# Mutating a minibinder against a DUF2147 protein

The target is a DUF2147 domain-containing protein from Bacteroidota.

Target sequence: MKTYEIWPYSLVLVMFGLLPTAAIAQADKLVGVWLNQDKDGRIEIYERANRYFGKIVWLNEPNEPNGQPKRDEKNPDTSLRNRQLLNLILLKNLHYKGENQWDDGSIYDARNGQTYRCKATLRNPSTLDLRGYVGFSLLGRTTTWTRVSY

Starting binder: SFFDGLSLEEKRKVMKGFIEMAKVIYNGNLDFVLGGKLTEEEEKDIERQIKVILKMAKEFLKVVSKDEDFNSEEDKKNRKELIELIIKILSQ

The predicted pose of the binder on its target:
Amino acid sequence: MKTYEIWPYSLVLVMFGLLPTAAIAQADKLVGVWLNQDKDGRIEIYERANRYFGKIVWLNEPNEPNGQPKRDEKNPDTSLRNRQLLNLILLKNLHYKGENQWDDGSIYDARNGQTYRCKATLRNPSTLDLRGYVGFSLLGRTTTWTRVSY
Amino acid sequence: SFFDGLSLEEKRKVMKGFIEMAKVIYNGNLDFVLGGKLTEEEEKDIERQIKVILKMAKEFLKVVSKDEDFNSEEDKKNRKELIELIIKILSQ
């Protein structure tokens, strides 16, 4: 019977404790409330299961001209069309890649019912470059969002 | 080229990516409404992206045409589809 198993466990615990904490702190820089480029929506970005999500928490025009709340009427899934745009989770599954970059997510645009692949780069603590793209990231558009609150 | 270093599975993913992009280019749905209406500068940037993508797609097609492992029935179908899309885009 080998008797040296205790040392590897002690070393592994130290390494695991250091690496996850540092990565979580860096990845969580994305968390907070962001104003989109057109300034007509605020998106709250939050973490769940080591992925990042975003939901609409404010719209400058939350209602149609008839006074009814705006709904997800362009969604290709007819069973989802009656849901309100407020609290819609439009940004899903961003994964931290290091160096203030998140990738492998998706973003849903309720204006046209389209879902794009999504990556994000934190340019500074208050400025987020969010790119929606098709295929691999060569065909897309980058918009700049500004932080409202942490 | 960069494409020569890809594994077979990576080449298959790249093929699907080029087909997806070519479909969007051909159908003309390039307004990407994430930030509202495109500016003139953004339109010019998308035009530059399209030129790069078409050049890269042509180079990729050369690589996979010589790759003996890229020869399943799906691989052949996808190669034909991408070629047809490029021809359609260039005919606009």

All structures and binding outcomes described here are predicted by computer, and none is measured in a laboratory.

## The binder's loop and target R141

Mutant 1. Binder L34 rests against target I107, while binder D31 and K37 only graze target R141. How does D31N+L34D+K37P compare with the start?

Result: It ranks better and becomes the incumbent, the design on which further mutants are built. The backbone of N31 hydrogen-bonds to target R141, and D34 forms a salt bridge with target R111, despite lying near the target's acidic D38, D40 and D109. These polar contacts may help, and proline may stiffen the loop, but no mutation can be credited alone.

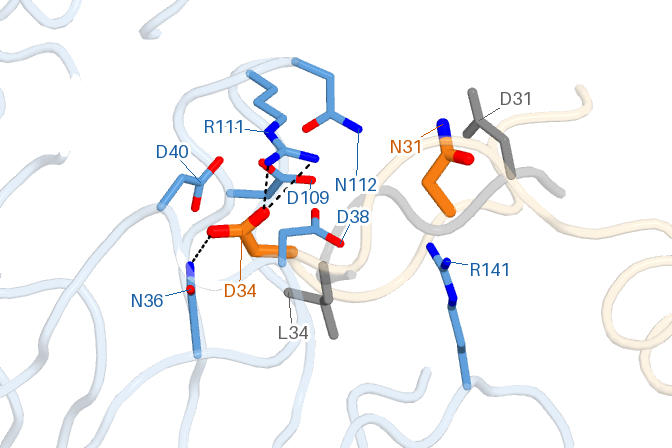
L34D and D31N near target D38, D40, D109, R111 and R141, with old side chains gray, new ones orange and target residues blue. In every panel, a dashed line is a polar contact in that particular model; the text goes by what most predictions agree on, which may be fewer bonds.

Mutant 2. Binder V24 touches target V134 and L139, while binder N31 and E42 hold target R141 by a backbone hydrogen bond and a salt bridge, respectively. What does V24L+N31L+E42M do?

Result: The mutant ranks far worse and cannot be placed reliably on the target. Losing the salt bridge or crowding position 24 could be responsible.

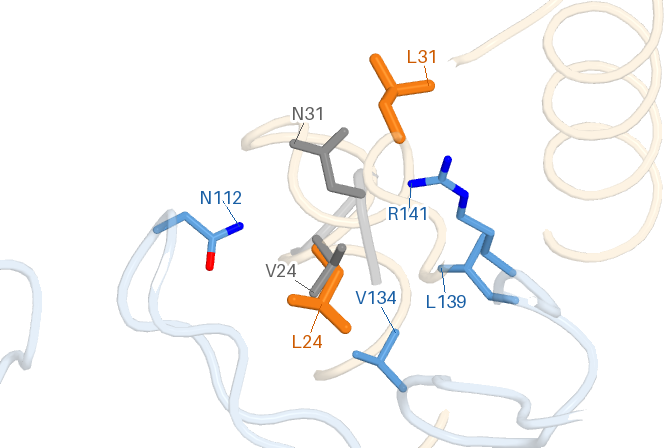
N31L and V24L overlaid on the incumbent's pose, with target N112, V134, L139 and R141.

Mutant 3. Binder L38, in the loop, lies against target R141. How does L38F fare?

Result: It ranks worse. F38 still touches R141, but binder G36 loses its backbone hydrogen bond to target D38, suggesting that the ring nudges the loop.

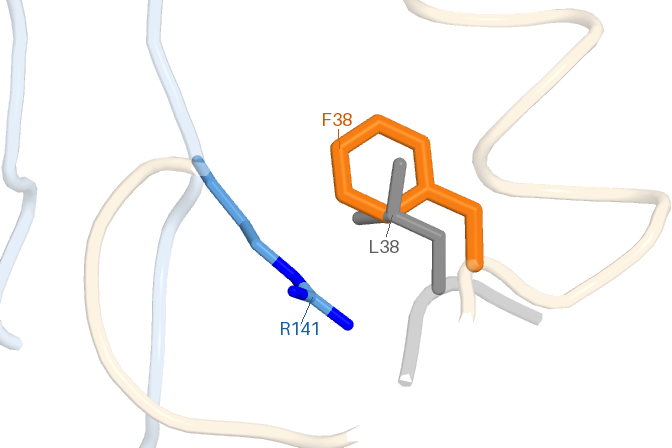
L38F beside target R141.

Mutant 4. Binder F32 nestles among target Y116, G132, Y133, V134, L139, G140 and R141. Binder G35 hydrogen-bonds through its backbone to R141, and G17 in the binder's first helix skims target G135 and F136. What follows from G17M+F32Y+G35Y?

Result: The ranking is far worse, with no dependable binding geometry. There may be no room for large side chains at the glycines, or for a hydroxyl at position 32.

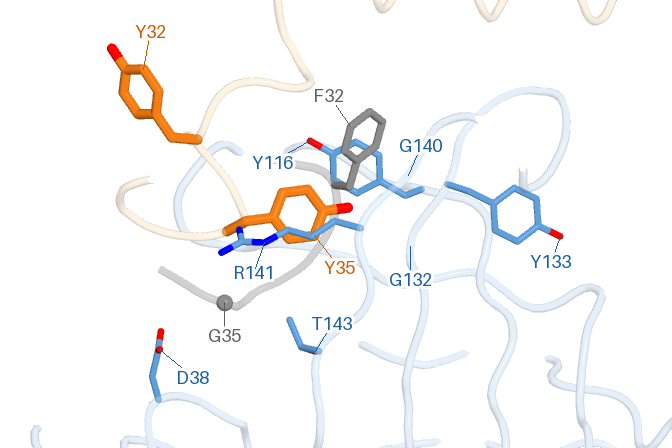
F32Y and G35Y overlaid on the incumbent's pose, with target D38, Y116, G132, Y133 and R141.

Mutant 5. Binder F32 fills that same pocket, and its backbone hydrogen-bonds to target Y116. What about F32N alone?

Result: This one mutation ranks far worse and leaves the binder's placement uncertain. A small polar amide probably cannot replace the ring's broad nonpolar surface.

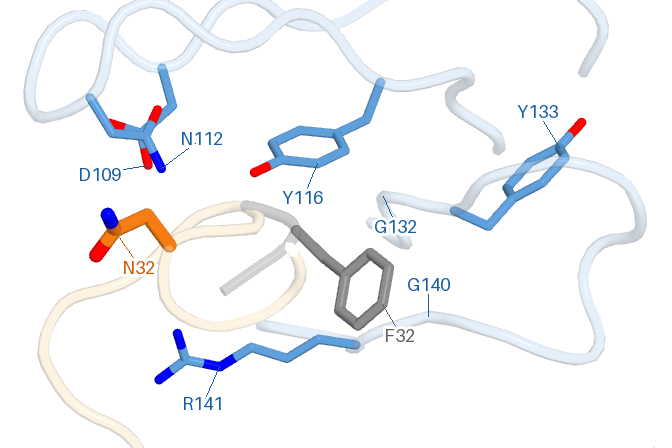
F32N overlaid on the incumbent's pose, with target Y116, G132, Y133, G140 and R141.

## The binder's helices

Mutant 6. Binder V14, in the first helix, touches target F136. How does V14F compare?

Result: It ranks about the same, so the incumbent keeps valine. F14 also touches F136, and the added bulk brings no apparent benefit.

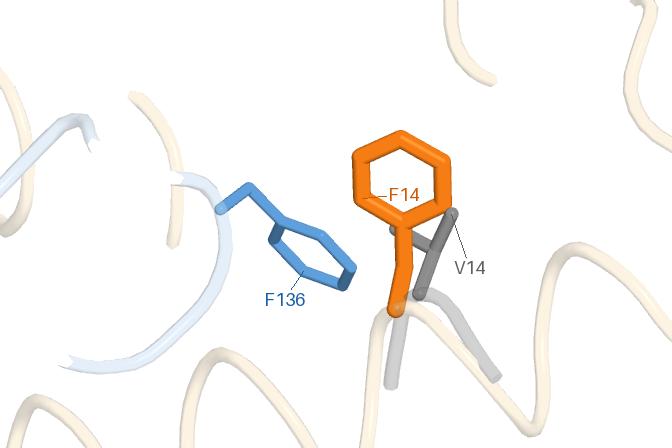
V14F beside target F136.

Mutant 7. Binder V24 in the first helix meets target V134 and L139, and binder I53 in the second meets target L138 and L139. What does V24A+I53V do?

Result: The pair ranks better and is carried forward. A24 keeps V134 and V53 keeps L138, but both let go of L139. Binder D34 also no longer sits close to the like charge of target D38. Smaller side chains may let the helices settle more comfortably, though their separate effects are unknown.

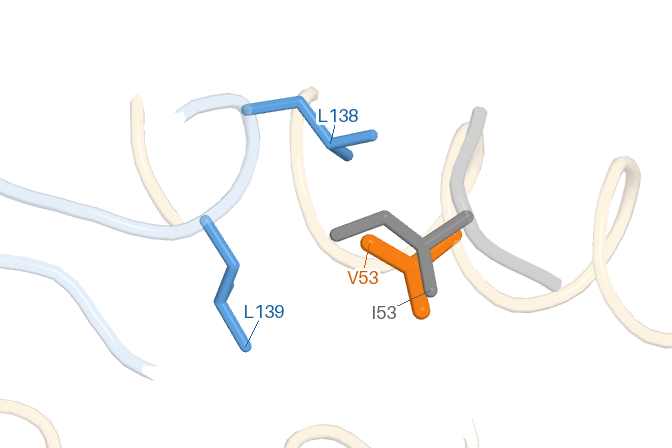
I53V beside target L138 and L139.

Mutant 8. Binder E43, in the second helix, has no persistent contact with the target. How does E43K fare?

Result: It ranks better and becomes the incumbent. K43 has no lasting partner on the target either, and a backbone hydrogen bond from binder P37 to target R141 is lost, so the contacts do not explain the gain.

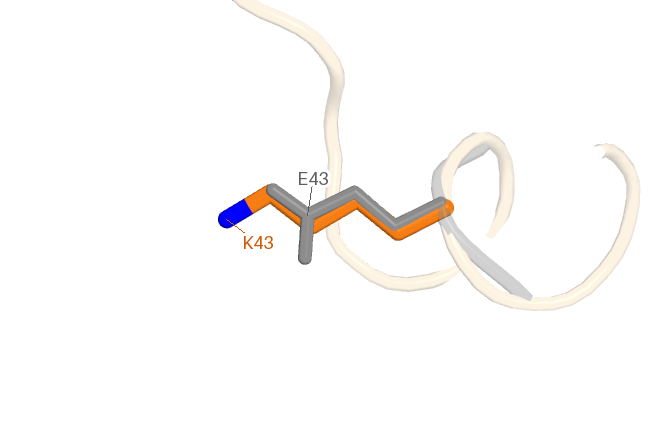
E43K, with no target residue near enough to draw.

Mutant 9. Next door, binder E42 lies against target R141 and forms a salt bridge with it. What happens with E42K?

Result: This charge reversal ranks far worse, and no trustworthy complex emerges. Lysine probably turns attraction to the arginine into repulsion.

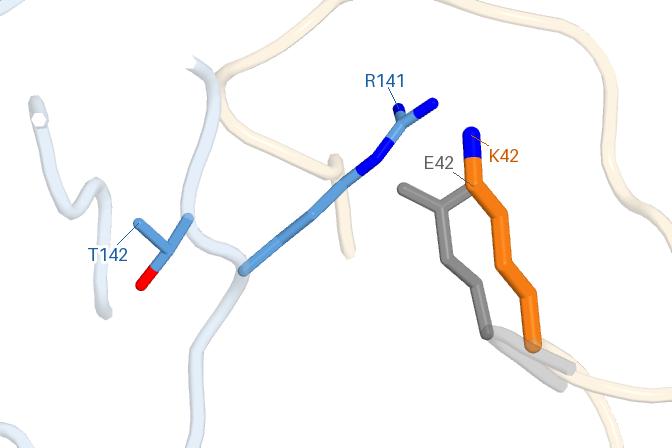
E42K overlaid on the incumbent's pose, with target R141 and T142.

Mutant 10. Binder I25, in the first helix, leans on target L139, while G35 in the binder's loop now only brushes target D38, R111 and R141. How does I25G+G35V compare?

Result: It ranks far worse, without a reliable docked position. Glycine at 25 removes a nonpolar contact and may weaken the helix, while valine at 35 may strain the loop. Either could account for the drop.

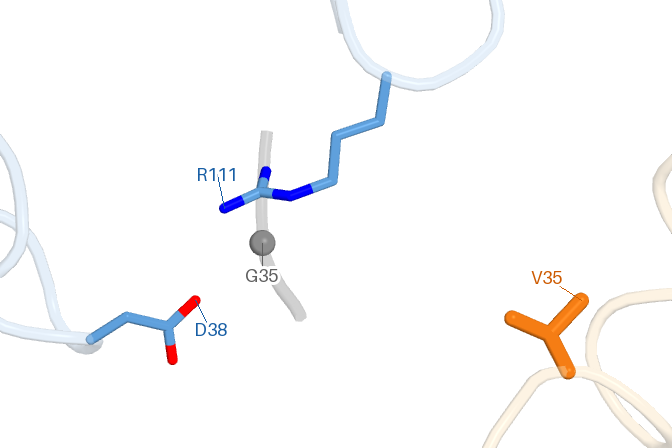
G35V overlaid on the incumbent's pose, with target D38 and R111.

## Around target R131 and G140

Mutant 11. In the second helix, binder Q49 hydrogen-bonds to target R131 and the backbone of G140, and touches L139. Binder I50 scarcely reaches L139. What does Q49N+I50W do?

Result: The mutant ranks far worse. N49 instead touches target L138 and hydrogen-bonds to its backbone, W50 makes little contact, and the first helix shifts its contacts. Asparagine may be too short to bridge R131 and G140, although the bulky tryptophan could also contribute.

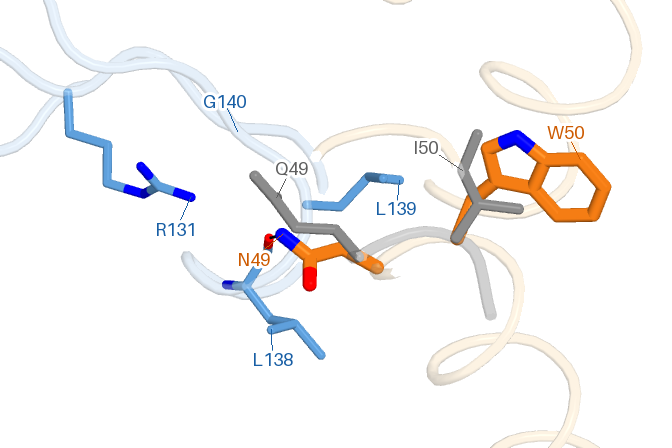
Q49N and I50W with target R131, L138, L139 and G140.

Mutant 12. Binder Q49 links target R131 and G140 with a neutral amide. How does the similarly sized but charged Q49E fare?

Result: Far worse is where it ranks, even though E49 forms a salt bridge with R131, keeps the G140 hydrogen bond and touches target L138 and L139. The first helix shifts contacts as in the previous mutant, with binder M21 leaving L138. The contacts offer no clear explanation, but partly burying a charge may cost more than the salt bridge returns.

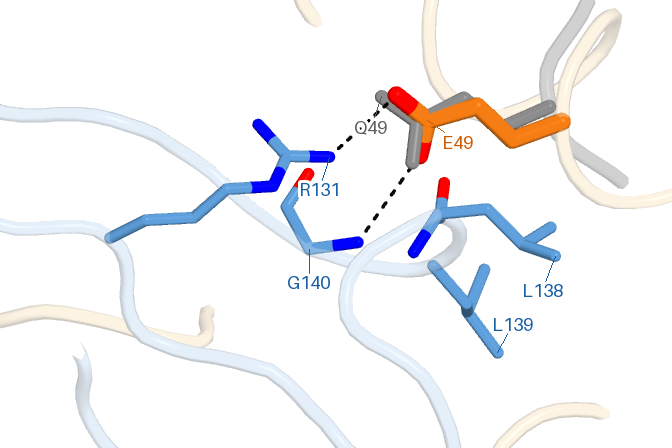
Q49E with target R131, L138, L139 and G140.

## The pocket by target Y116 and its surroundings

Mutant 13. Binder A24 touches target V134, and binder F32 occupies the pocket between target Y116 and R141. What follows from A24V+F32E?

Result: It ranks far worse, and its position on the target is unresolved. Earlier incumbents dock with valine at 24, so the likelier cause is replacing the ring with a carboxylate.

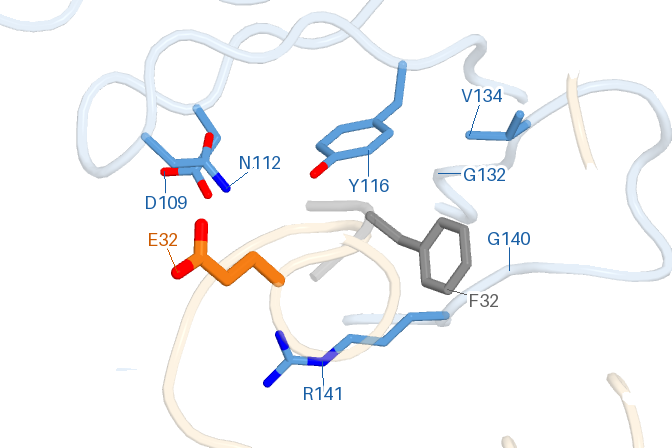
F32E overlaid on the incumbent's pose, with target D109, Y116, G132, V134 and R141.

Mutant 14. Binder M21, in the first helix, contacts target F136, L138 and L139. Binder N31 bonds through its backbone to target R141, beside F32 in the pocket. How does M21V+N31S+F32Q compare?

Result: The trio ranks far worse and yields no convincing complex. Losing the ring could suffice, as F32N suggests, but the other mutations are not tested separately.

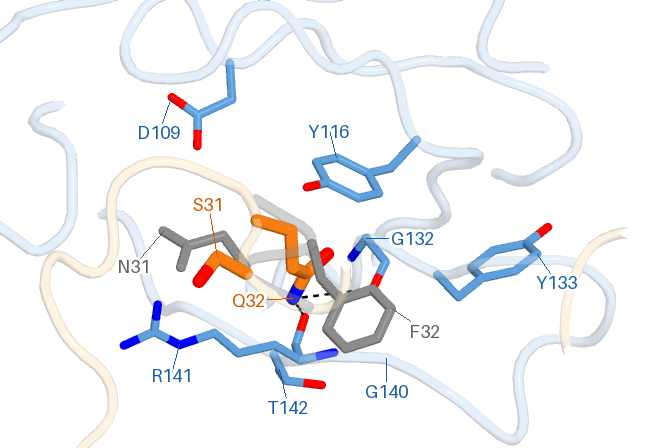
F32Q and N31S with target Y116, G132, Y133, G140 and R141.

Mutant 15. Binder N31 makes its backbone hydrogen bond to target R141, and binder Q49 bonds to target R131 and G140. What does N31P+Q49I do?

Result: It ranks far worse. P31 touches target Y116 and G140, and I49 touches target L138 and L139, but those hydrogen bonds are gone. Binder F32 also loses target Y133 and V134. Proline has no backbone NH and isoleucine no polar side chain, so the new packing probably fails to replace the bonds that position the binder.

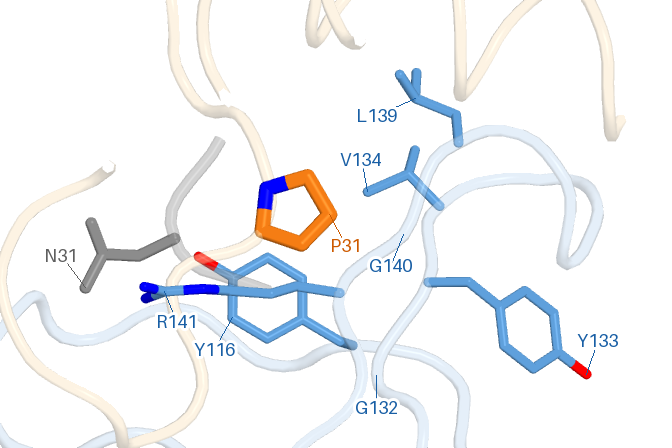
N31P with target Y116, Y133, V134, G140 and R141.

Mutant 16. Binder N29 in the loop lightly contacts target Q114 and Y116. In the second helix, binder I46 grazes target G140 and binder V53 rests on target L138. How does N29S+I46S+V53L fare?

Result: The ranking is far worse, with no settled placement. Serine at 46 may weaken the helix, or leucine at 53 may fit poorly, but the cause cannot be isolated.

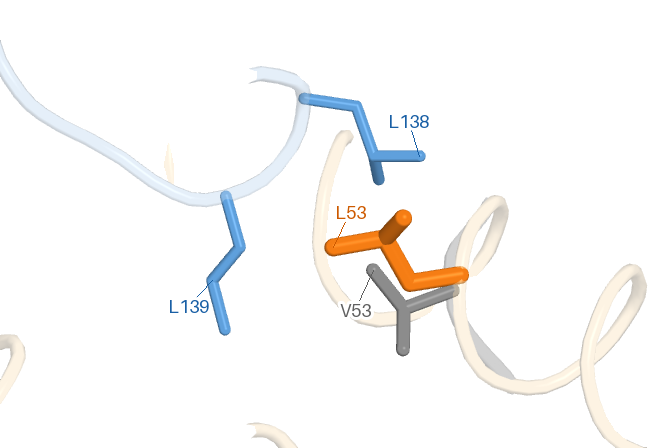
V53L overlaid on the incumbent's pose, with target L138 and L139.

## The whole interface

The best design is mutant 8, which carries V24A+D31N+L34D+K37P+E43K+I53V. It ranks far better than the start, and its interface is predicted with confidence.

Final binder: SFFDGLSLEEKRKVMKGFIEMAKAIYNGNLNFVDGGPLTEEEKKDIERQIKVVLKMAKEFLKVVSKDEDFNSEEDKKNRKELIELIIKILSQ

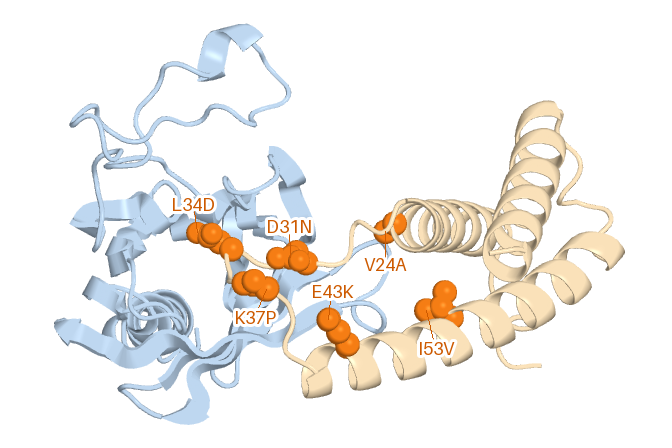
The final complex, with the target pale blue, the binder pale orange and side chains that differ from the start as orange spheres.

The predictions favor a binder with phenylalanine at 32 in the pocket by target Y116, glutamate at 42 paired with target R141, and neutral glutamine at 49 bridging target R131 and G140. A single mutation at each of these positions ranks far worse.

In the binder's loop, the favored design has backbone hydrogen bonds from N31 and G36 to target R141, aspartate at 34 facing target R111, and leucine rather than phenylalanine at 38. On the helices, nonpolar residues at 14, 21, 24, 25, 53 and 56 cover target V134, F136, L138 and L139, with the smaller A24 and V53 preferred as a pair. Lysine at binder position 43 is favored for reasons the contacts do not reveal.

The predictions argue against a polar replacement for the ring at 32, a positive charge at 42 and a negative charge at 49. Replacing binder G35, stripping the side chain from 25 and putting proline at 31 also look unfavorable, though that evidence comes only from combined mutations.